# Substitutions in a minibinder against an Actinokineospora membrane protein

The target was a putative integral membrane protein from Actinokineospora, possibly a single domain of it.

Target sequence: MLALVLGGLPLTVLGADAARQPDNRAHVDRAETARAQARAVAIAEALFSYSSADLPAQRAEIADLITGDLVTQYTDLLDQAEKGVREQQVAFTSKVTHSGVRLLDPGKAEVLLFLTQSSTRPGEAPQSAGAQFVLTLVRGDSGWQQAKGSAIDLLGAR

Starting binder sequence: SDLDDKIVALFLAFEGFIYNVLGIDEKSDEELKKAIDEVFPNASPELRAKMLEAVIELKKERQ

Computed backbone of the complex, before any changes:
Amino acid sequence: MLALVLGGLPLTVLGADAARQPDNRAHVDRAETARAQARAVAIAEALFSYSSADLPAQRAEIADLITGDLVTQYTDLLDQAEKGVREQQVAFTSKVTHSGVRLLDPGKAEVLLFLTQSSTRPGEAPQSAGAQFVLTLVRGDSGWQQAKGSAIDLLGAR
Amino acid sequence: SDLDDKIVALFLAFEGFIYNVLGIDEKSDEELKKAIDEVFPNASPELRAKMLEAVIELKKERQ
């Protein structure tokens, strides 16, 4: 019995009430979609937000956010840039402006993400740019709230 | 390598970095090479060359 519908558009998942089975399945499917979408947004904003001060903390979060080949790809990118990011004192903050689930299977989701990334360096005005990609999620044992990103596929940036 | 190609693809997803930190619109190809070398000093020469090629191609598409 679980209802968690506060402050958003998630569907409440509910119960063993057989008389409402069709409504419960529809609510579960919409709730699962909303959970996958929200998780993908959180992962994307975390992966594309980092600073020289936060690199150790960023690396500690990787295991909670991503899995599979994406771990190697992202870790290698961070390793390649670590010195330069530290020396230039660059900070990136990313915000997802639009997102949508394009595929939801029992253990896998594909989420389209439109993301704006702002960058700052000491003594310079912030600047921003956009990116578009699909993040593939693998469902966690306890649900989509613990899902991890397994792949990123670019959608032709311009 | 295949891994390098995937790193380049992920690097390109950081468009804010490419435009704002590398200064793609403000730099010649030679200046872009220097900027990539400075930001990615831990990358192999082969990986930095792939990054540069990708950034140069992106620059041409904008012009």
């Amino acid at each position: 019995m679980l209802a968690l519908v506060l402050g958003g558009l998630p569907l409440t998942v509910l119960g063993a009430d057989a008389a409402r089975q069709p409504d419960n399945r529809a609510h579960v499917d919409r709730a699962e979609t909303a959970r996958a979408q929200a998780r993908a947004v959180a992962i994307a904003e975390a992966l594309f937000s980092y600073s020289s001060a936060d690199l150790p903390a960023q690396r500690a979060e990787i295991a909670d956010l991503i899995t599979g080949d994406l771990v190697t790809q992202y870790t290698d990118l961070l390793d390649q840039a670590e010195k330069g990011v530290r020396e230039q004192q660059v900070a990136f903050t990313s915000k997802v402006t639009h997102s949508g689930v394009r595929l939801l299977d029992p253990g896998k989701a594909e989420v389209l993400l439109f993301l704006t990334q702002s960058s700052t360096r000491p003594g310079e005005a912030p600047q921003s740019a956009g990116a578009q990609f699909v993040l593939t999620l693998v469902r966690g044992d306890s649900g989509w709230q613990q899902a991890k990103g397994s792949a990123i596929d670019l959608l032709g940036a311009r | 390598s295949d891994l390098d190609d995937k790193i380049v693809a992920l690097f390109l997803a950081f468009e804010g970095f490419i435009y704002n930190v590398l200064g793609i619109d403000e730099k010649s190809d030679e200046e872009l090479k220097k900027a990539i070398d400075e930001v990615f000093p831990n990358a192999s020469p082969e990986l930095r060359a792939k990054m540069l090629e990708a950034v140069i191609e992106l620059k041409k598409e904008r012009q």

All structures and binding effects described here came from computation rather than measurement.

## Variant 1

The binder received Val39Pro and Ala43Leu. Val39, in helix 3, had grazed target Gln80, Ala81, Gly84 and Gln88, while the backbone of loop residue Ala43 hydrogen-bonded to target Gln80.

The variant's predicted grip was looser than that of the starting design, which remained the reference. No reliable complex emerged. Proline may have distorted the helix, or leucine crowded the loop.

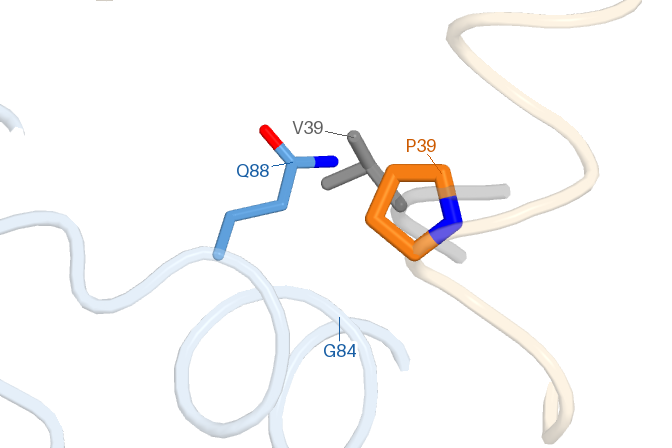
Val39Pro overlaid on the reference pose near target Gly84 and Gln88, with the old side chain gray, the new one orange and target residues blue. Here and below, any dashes link polar atoms that lie close in one sampled model; some don't hold up in repeat predictions, and the text doesn't count them.

## Variant 2

Phe14Tyr, Phe40Tyr and Ala43Asn altered the binder's loops. Phe14 had nestled among target Phe48, Tyr50, Tyr74 and Leu77, Phe40 against target Gln80 and Ala81, and Ala43 against target Gln80.

Of the two designs, the reference was the better predicted binder. The variant's placement was uncertain. All three substitutions added polar groups, which can be costly to bury without hydrogen-bond partners.

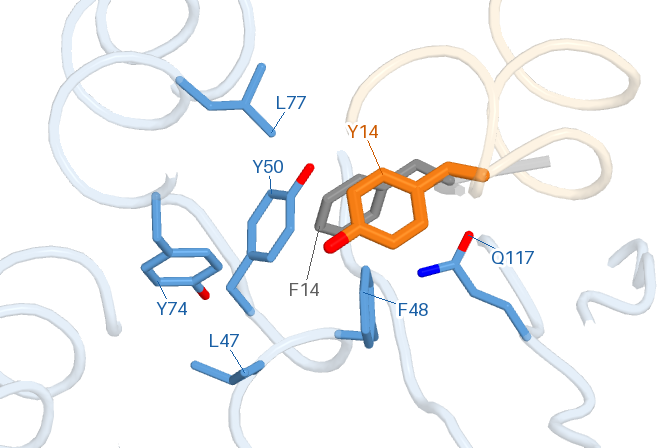
Phe14Tyr overlaid on the reference pose among target Phe48, Tyr50, Tyr74 and Leu77.

## Variant 3

This variant combined Phe11Leu, Val39Thr and Leu47Ala. Binder Phe11 had brushed target Leu77, Val39 had skimmed the target helix around Ala81, and Leu47 had rested on target Gln80.

The computed outcome for target engagement was a loss, and no dependable pose was found. Each substitution removed hydrophobic surface, possibly loosening the binder's own core.

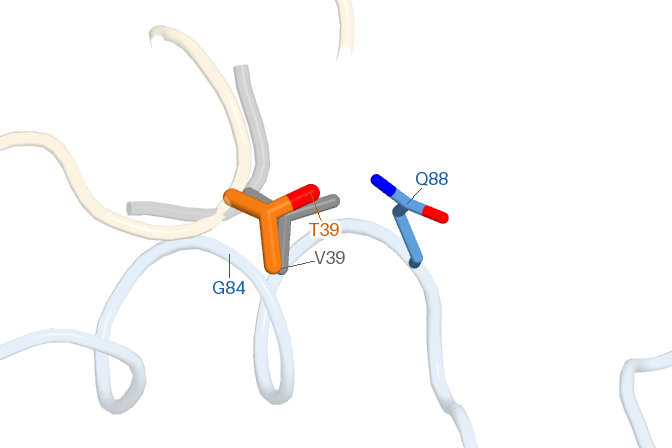
Val39Thr overlaid on the reference pose near target Gly84 and Gln88.

## Variant 4

The substitutions were Leu3Tyr, Ile7Met and Glu15Arg. In binder helix 1, Leu3 had grazed target Thr72 and Asp76, and Ile7 had lain against target Asp76 and Leu77. Glu15, in helix 2, had only skimmed target Gln117 and the strand from Ala129 to Ala131.

Predicted binding improved greatly, and this variant became the reference. Tyr3 hydrogen-bonded to target Asp76, and Met7 additionally reached target Gln73. Arg15 lay along target Gly130 and Ala131, its backbone bonding to target Gln117. Arginine's long side chain plausibly suited that flat stretch, although the substitutions were not tested separately.

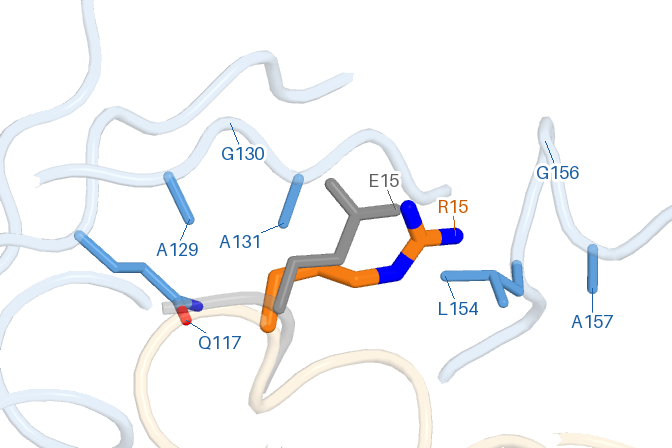
Glu15Arg beside target Gln117, Ala129, Gly130 and Ala131.

## Variant 5

Lys6His, Leu10Phe and Val39Tyr each introduced a ring. Binder Lys6 had contacted target Gln73, Leu10 had sat among target Phe48, Gln73, Tyr74 and Leu77, and Val39 had met target Ala81.

The computed verdict was strongly detrimental. The variant could not be placed reliably, perhaps because rigid rings overfilled spaces that had suited slimmer side chains.

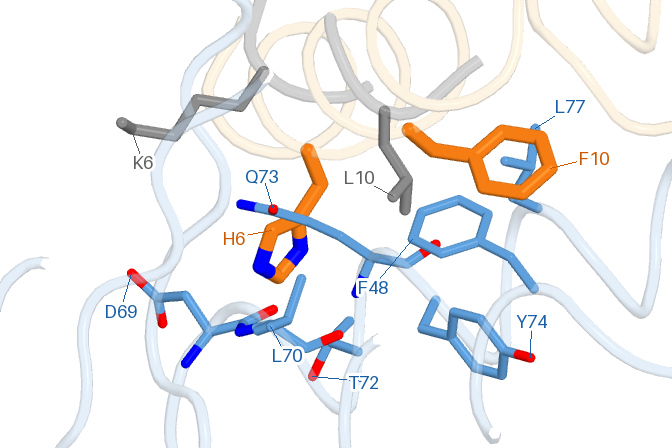
Leu10Phe and Lys6His overlaid on the reference pose near target Phe48, Gln73, Tyr74 and Leu77.

## Variant 6

The binder received Leu10Met, Ala13Val and Glu57Tyr. Leu10 had filled the site beside target Tyr74. Ala13 had touched target Phe48 and Phe133 and bonded through its backbone to target Gln117. Glu57 had no persistent target contact.

These substitutions were predicted to compromise binding severely, and no trustworthy pose resulted. Branched valine may have been too bulky for alanine's niche, or flexible methionine a poorer fit than leucine.

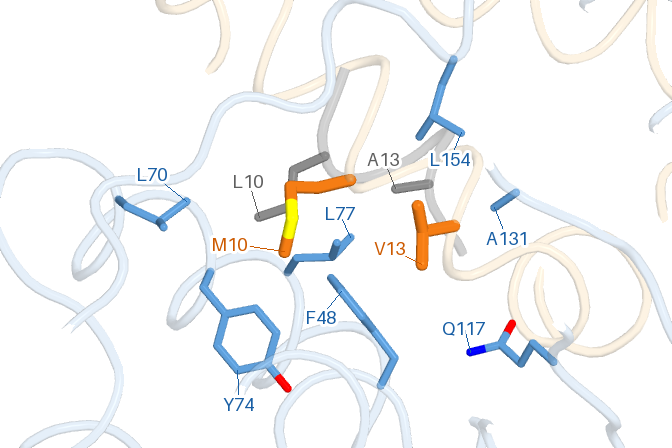
Leu10Met and Ala13Val near target Phe48, Tyr74, Leu77 and Gln117.

## Variant 7

Met7Glu was paired with Phe17Asn. Binder Met7 had spanned target Gln73, Asp76 and Leu77, while Phe17, in helix 2, had leaned on target Val85 and Phe92.

The modelled grip was far looser than before, with no well-defined complex. Glutamate could have repelled target Asp76, and small, polar asparagine would have covered the hydrophobic patch poorly.

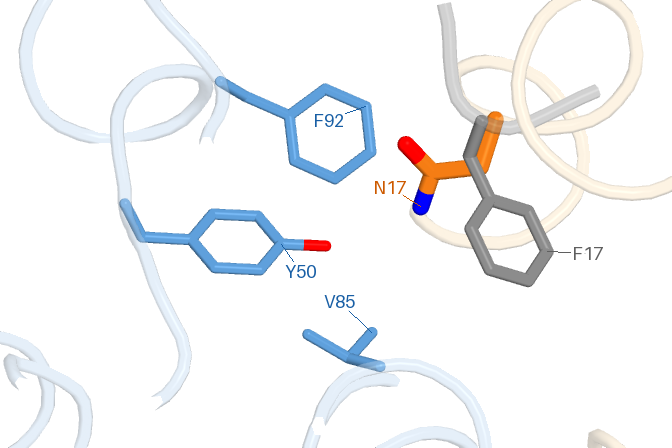
Phe17Asn overlaid on the reference pose near target Tyr50, Val85 and Phe92.

## Variant 8

This variant carried Tyr3His, Gly16Leu and Val21Asp. Binder Tyr3 had hydrogen-bonded to target Asp76, and the Gly16 backbone to target Gln117. Val21 had touched target Val90, its backbone bonding to target Arg121.

Of the two designs, the reference was by far the better predicted binder. The variant's pose was unresolved. Leucine may have obstructed the close approach that glycine allowed, while aspartate would have put charge against a hydrophobic neighbour.

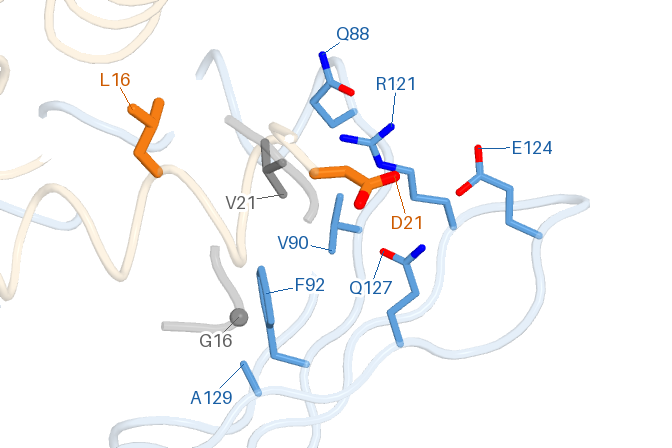
Val21Asp and Gly16Leu overlaid on the reference pose near target Val90, Phe92, Arg121 and Ala129.

## Variant 9

Lys6Ile, Phe40His and Met51Trp were made together. Binder Lys6 had rested on target Gln73, and Phe40 had covered target Leu77, Gln80 and Ala81. Met51, in helix 4, had made only glancing contact with target Leu77.

The predicted outcome for engagement was a large loss, without a credible pose. Histidine may have been too polar for the Phe40 site, or tryptophan too large for the binder's interior.

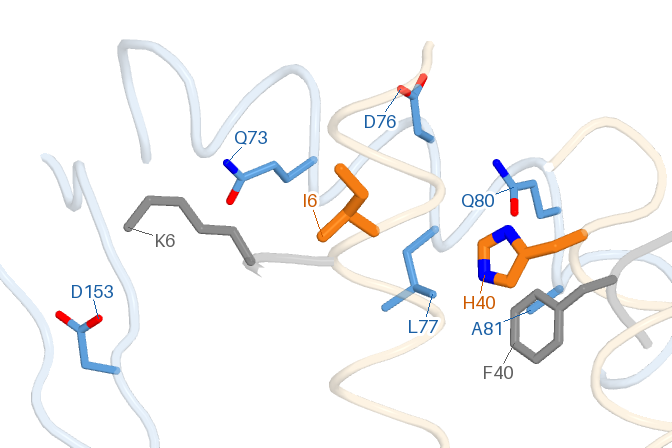
Phe40His and Lys6Ile overlaid on the reference pose near target Gln73, Leu77, Gln80 and Ala81.

## Variant 10

Gly16Leu was tried again, now with Phe40Met. The binder's Gly16 backbone had bonded to target Gln117, and Phe40 had lain over target Leu77, Gln80 and Ala81.

Computed binding deteriorated sharply, and the complex was again poorly defined. This second loss with leucine fitted a shortage of room at binder position 16, although removing the Phe40 ring could also have explained it.

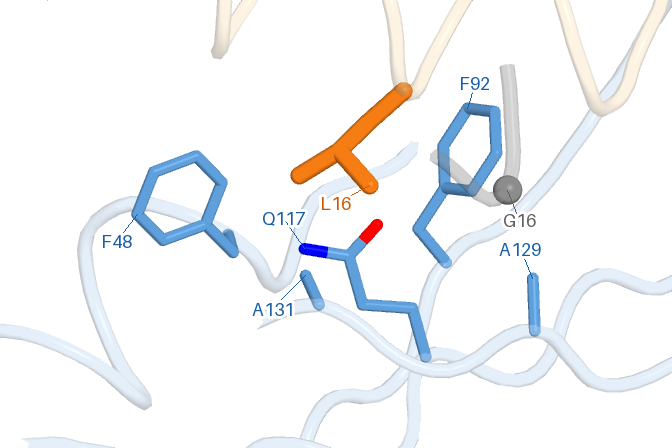
Gly16Leu overlaid on the reference pose near target Phe92, Gln117 and Ala129.

## Variant 11

The substitutions were Phe14Ala, Asn20Asp and Glu61Arg. Binder Phe14 had contacted target Phe48, Tyr50, Tyr74 and Leu77. Asn20 had touched target Gln127 and hydrogen-bonded to target Ser119 and, through its backbone, Arg121. Glu61 had no lasting target contact.

The predicted verdict was heavily detrimental, and the binder shifted position. Ala14 retained only target Phe48. Asp20 lay against target Val90 and Arg121, keeping the backbone bond but losing the bond to Ser119, and Arg61 grazed target Leu154. Binder Ala13 lost its bond to target Gln117, and Val21 left target Val90. Emptying the aromatic pocket plausibly removed an anchor.

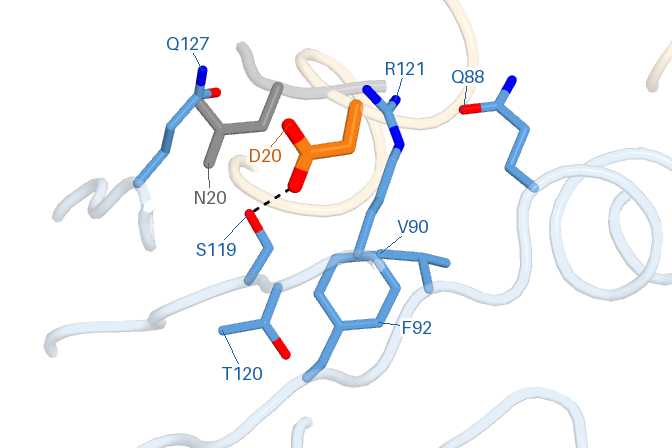
Asn20Asp near target Val90, Ser119, Arg121 and Gln127.

## Variant 12

The binder received Tyr3Ser, Gly16Thr and Phe17Lys. Tyr3 had bonded to target Asp76 and the Gly16 backbone to target Gln117, while Phe17 had covered target Val85 and Phe92.

Were these substitutions made, binding would probably be badly compromised. No convincing pose was obtained. Threonine added bulk where glycine had none, and lysine brought charge to a hydrophobic patch, so either could have disturbed the seating of helix 2.

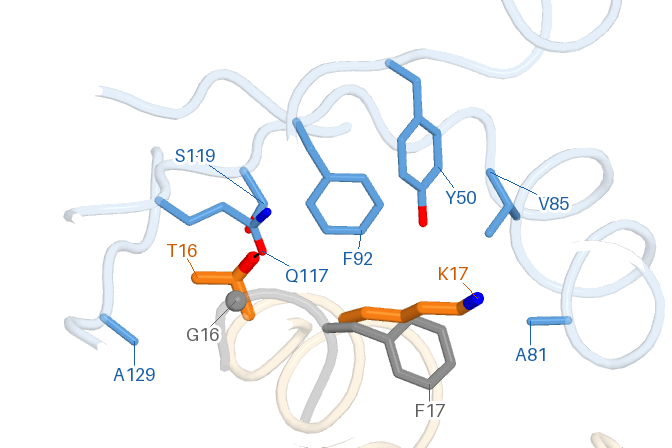
Gly16Thr and Phe17Lys near target Val85, Phe92, Gln117 and Ala129.

## Variant 13

Tyr3Val and Val39Ala shortened two binder side chains. Tyr3 had hydrogen-bonded to target Asp76, and Val39 had rested against target Ala81.

The predicted grip was much looser than before, and the binder's position was indeterminate. The few contacts involved did not readily explain so large an effect, though alanine may have left a gap beneath helix 3.

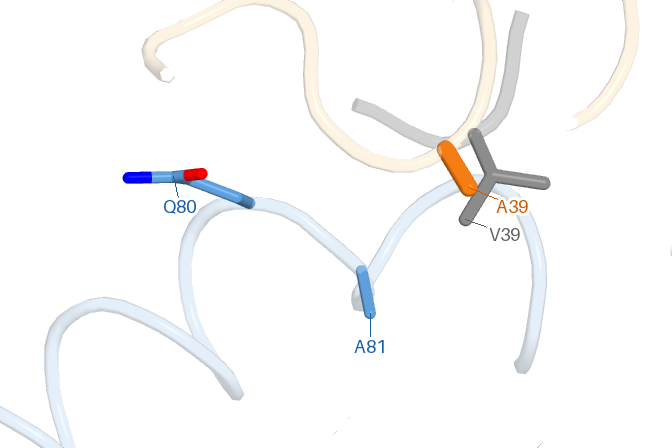
Val39Ala overlaid on the reference pose near target Gln80 and Ala81.

## Variant 14

This variant combined Tyr3Phe, Leu10Pro and Phe17Trp. Binder Tyr3 had bonded to target Asp76, Leu10 had sat among target Phe48, Gln73, Tyr74 and Leu77, and Phe17 had met target Val85 and Phe92.

Between reference and variant, the prediction strongly favored the reference. The variant had no reliable bound arrangement. Proline, lacking a backbone amide hydrogen, probably disrupted helix 1, so the result said little about the aromatic substitutions.

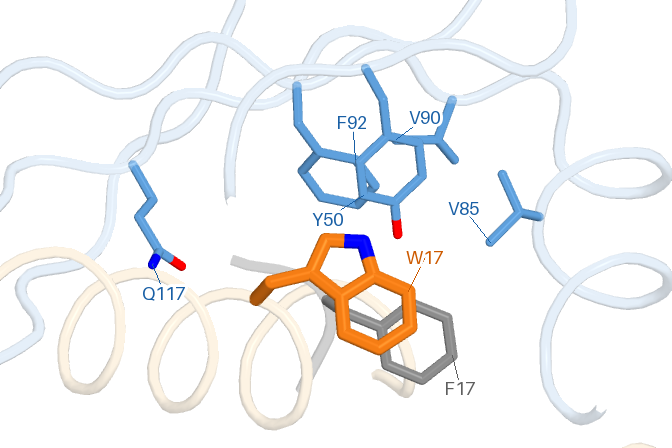
Phe17Trp overlaid on the reference pose near target Tyr50, Val85, Val90 and Phe92.

## Variant 15

Leu10Met returned, paired with Ala43Asp. Binder Leu10 had occupied the site lined by target Phe48, Tyr74 and Leu77, whereas Ala43 had only brushed target Gln80 in this reference.

The modelled outcome for engagement was a steep loss, with no dependable pose. Both variants containing Met10 had now fared poorly, suggesting a preference for leucine's shape, although aspartate might instead have unsettled the loop.

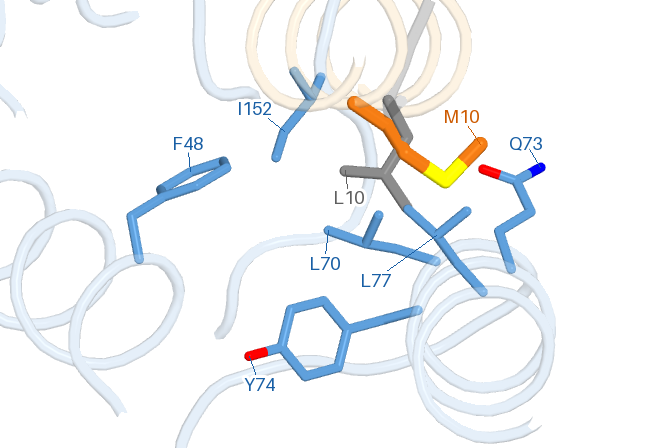
Leu10Met overlaid on the reference pose among target Phe48, Leu70, Tyr74 and Leu77.

## Variant 16

The substitutions were Phe11Leu and Leu47Lys. Binder Phe11 had pressed against target Leu77, and Leu47 had lightly touched target Gln80.

Predicted binding deteriorated greatly. Leu11 only grazed target Leu77, and Lys47 made no persistent target contact. Binder Tyr3 and Met7 also lost their hold on target Asp76. Reduced hydrophobic packing may have left helix 1 less well supported.

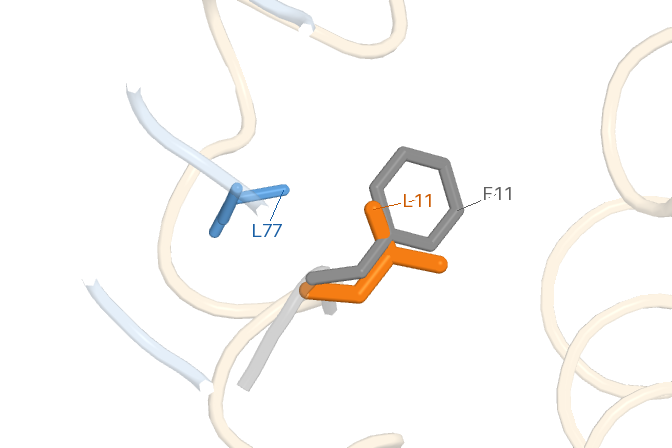
Phe11Leu beside target Leu77.

## Variant 17

The binder received Tyr3Ser, Ala9Lys and Met51Ile. Tyr3 had hydrogen-bonded to target Asp76, while Ala9 and Met51 had just reached target Leu154 and Leu77, respectively.

The computed verdict was beneficial, and this variant became the reference. Ser3 and Ile51 had no stable target contacts, and Lys9 still only grazed target Leu154. Elsewhere, binder Lys6 formed a salt bridge with target Asp69, Leu10 reached target Leu70, and Asn20 exchanged its bond to target Ser119 for one to the Ser128 backbone. Binder Met7 left target Gln73, and Phe14 left target Tyr50.

The gain therefore seemed indirect. The Tyr3 hydrogen bond was dispensable here, suggesting that the loss in variant 12 had arisen at position 16 or 17.

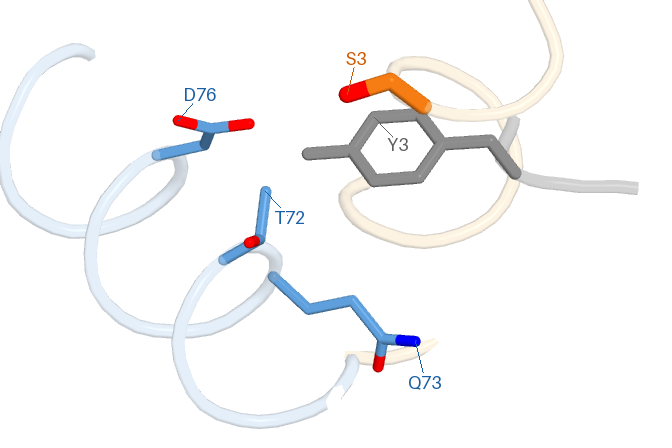
Tyr3Ser near target Thr72, Gln73 and Asp76.

## Variant 18

Met7Ile restored the starting residue and was paired with Ile56Lys. Binder Met7 had lain against target Asp76 and Leu77, whereas Ile56, in helix 4, had no regular target contact.

Together, these substitutions were expected to improve binding, and the variant became the reference. Ile7 kept the same partners, and Lys56 stayed clear of the target. Binder Phe14 gained contact with target Tyr50 and Tyr74, and the Lys6 backbone bonded to target Gln73, although Val21 left target Arg121. Stiffer isoleucine may have seated helix 1 better, but a contribution from Lys56 could not be excluded.

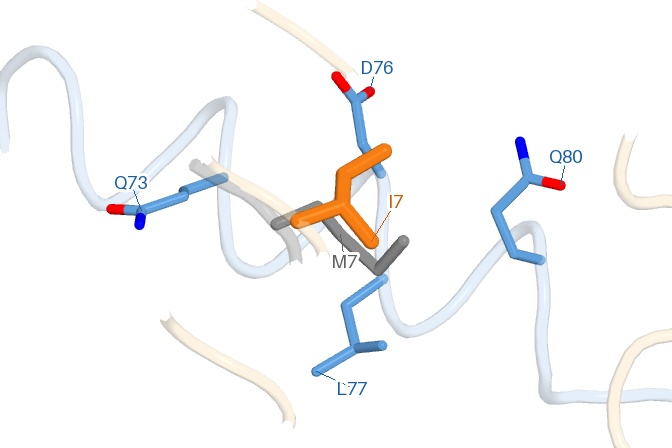
Met7Ile near target Gln73, Asp76, Leu77 and Gln80.

## Variant 19

This variant carried Lys6Glu, Glu38Met and Val39Leu. Binder Lys6 had touched target Gln73 and bonded to it through the backbone. Glu38 had grazed target Gly84, and Val39 had skimmed target Gln80, Ala81, Gly84, Val85 and Gln88.

The modelled grip was far looser than before. Glu6 still touched target Gln73 but lost the bond, Met38 made no sustained contact, and Leu39 no longer reached target Val85 or Gln88. Binder Phe17 and Val21 left target Gln88, and Pro41 left target Gly84, although Leu12 gained target Leu154. Glutamate may have been repelled by nearby target Asp69, or leucine may have nudged the binder off the target helix.

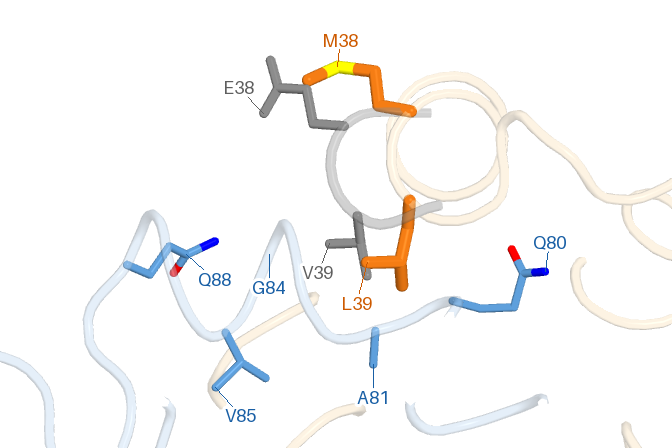
Val39Leu and Glu38Met near target Gln80, Ala81, Gly84, Val85 and Gln88.

## What the target favored

Variant 18 was the best design, with a confidently modelled interface and far better predicted binding than the start. It carried Leu3Ser, Ala9Lys, Glu15Arg, Met51Ile and Ile56Lys.

Final binder sequence: SDSDDKIVKLFLAFRGFIYNVLGIDEKSDEELKKAIDEVFPNASPELRAKILEAVKELKKERQ

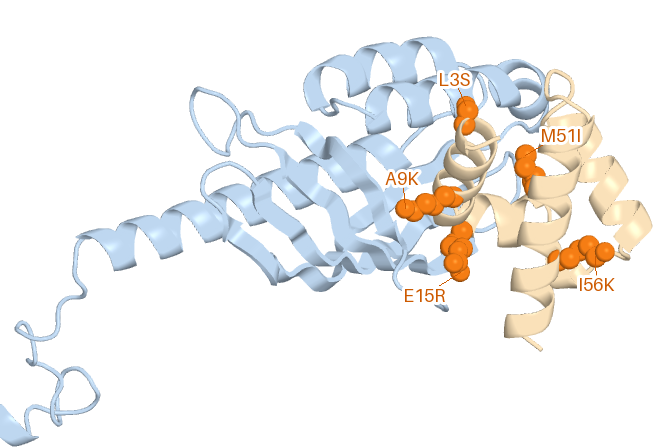
The final complex, with the target pale blue, the binder pale orange and side chains that differ from the start as orange spheres.

The predictions favored a hydrophobic centre, with binder Ile7, Leu10, Phe11, Phe14 and Phe40 gathered around target Leu77, and Phe14 also reaching target Phe48, Tyr50 and Tyr74. Binder Phe17 and Val21 covered a second patch around target Val85, Val90 and Phe92. Small residues suited binder positions 13 and 16, whose backbones, with that of Arg15, bonded to target Gln117.

At the rim, the favored design was positively charged. Binder Lys6 lay against target Gln73, Lys9 formed a salt bridge with target Asp153 in the final model, and Arg15 lay over target Gly130 and Ala131 and bonded to the target's Gly156 backbone. Binder position 3 needed no target contact.

Because substitutions always came in groups, preferences at single positions remained inferences. With that limit, the predictions argued against polar or smaller replacements in the hydrophobic patches, added bulk at binder positions 13 and 16, proline within helices, acidic residues at positions 6 and 7, and replacing Leu10, Val39, Ala43 or Leu47.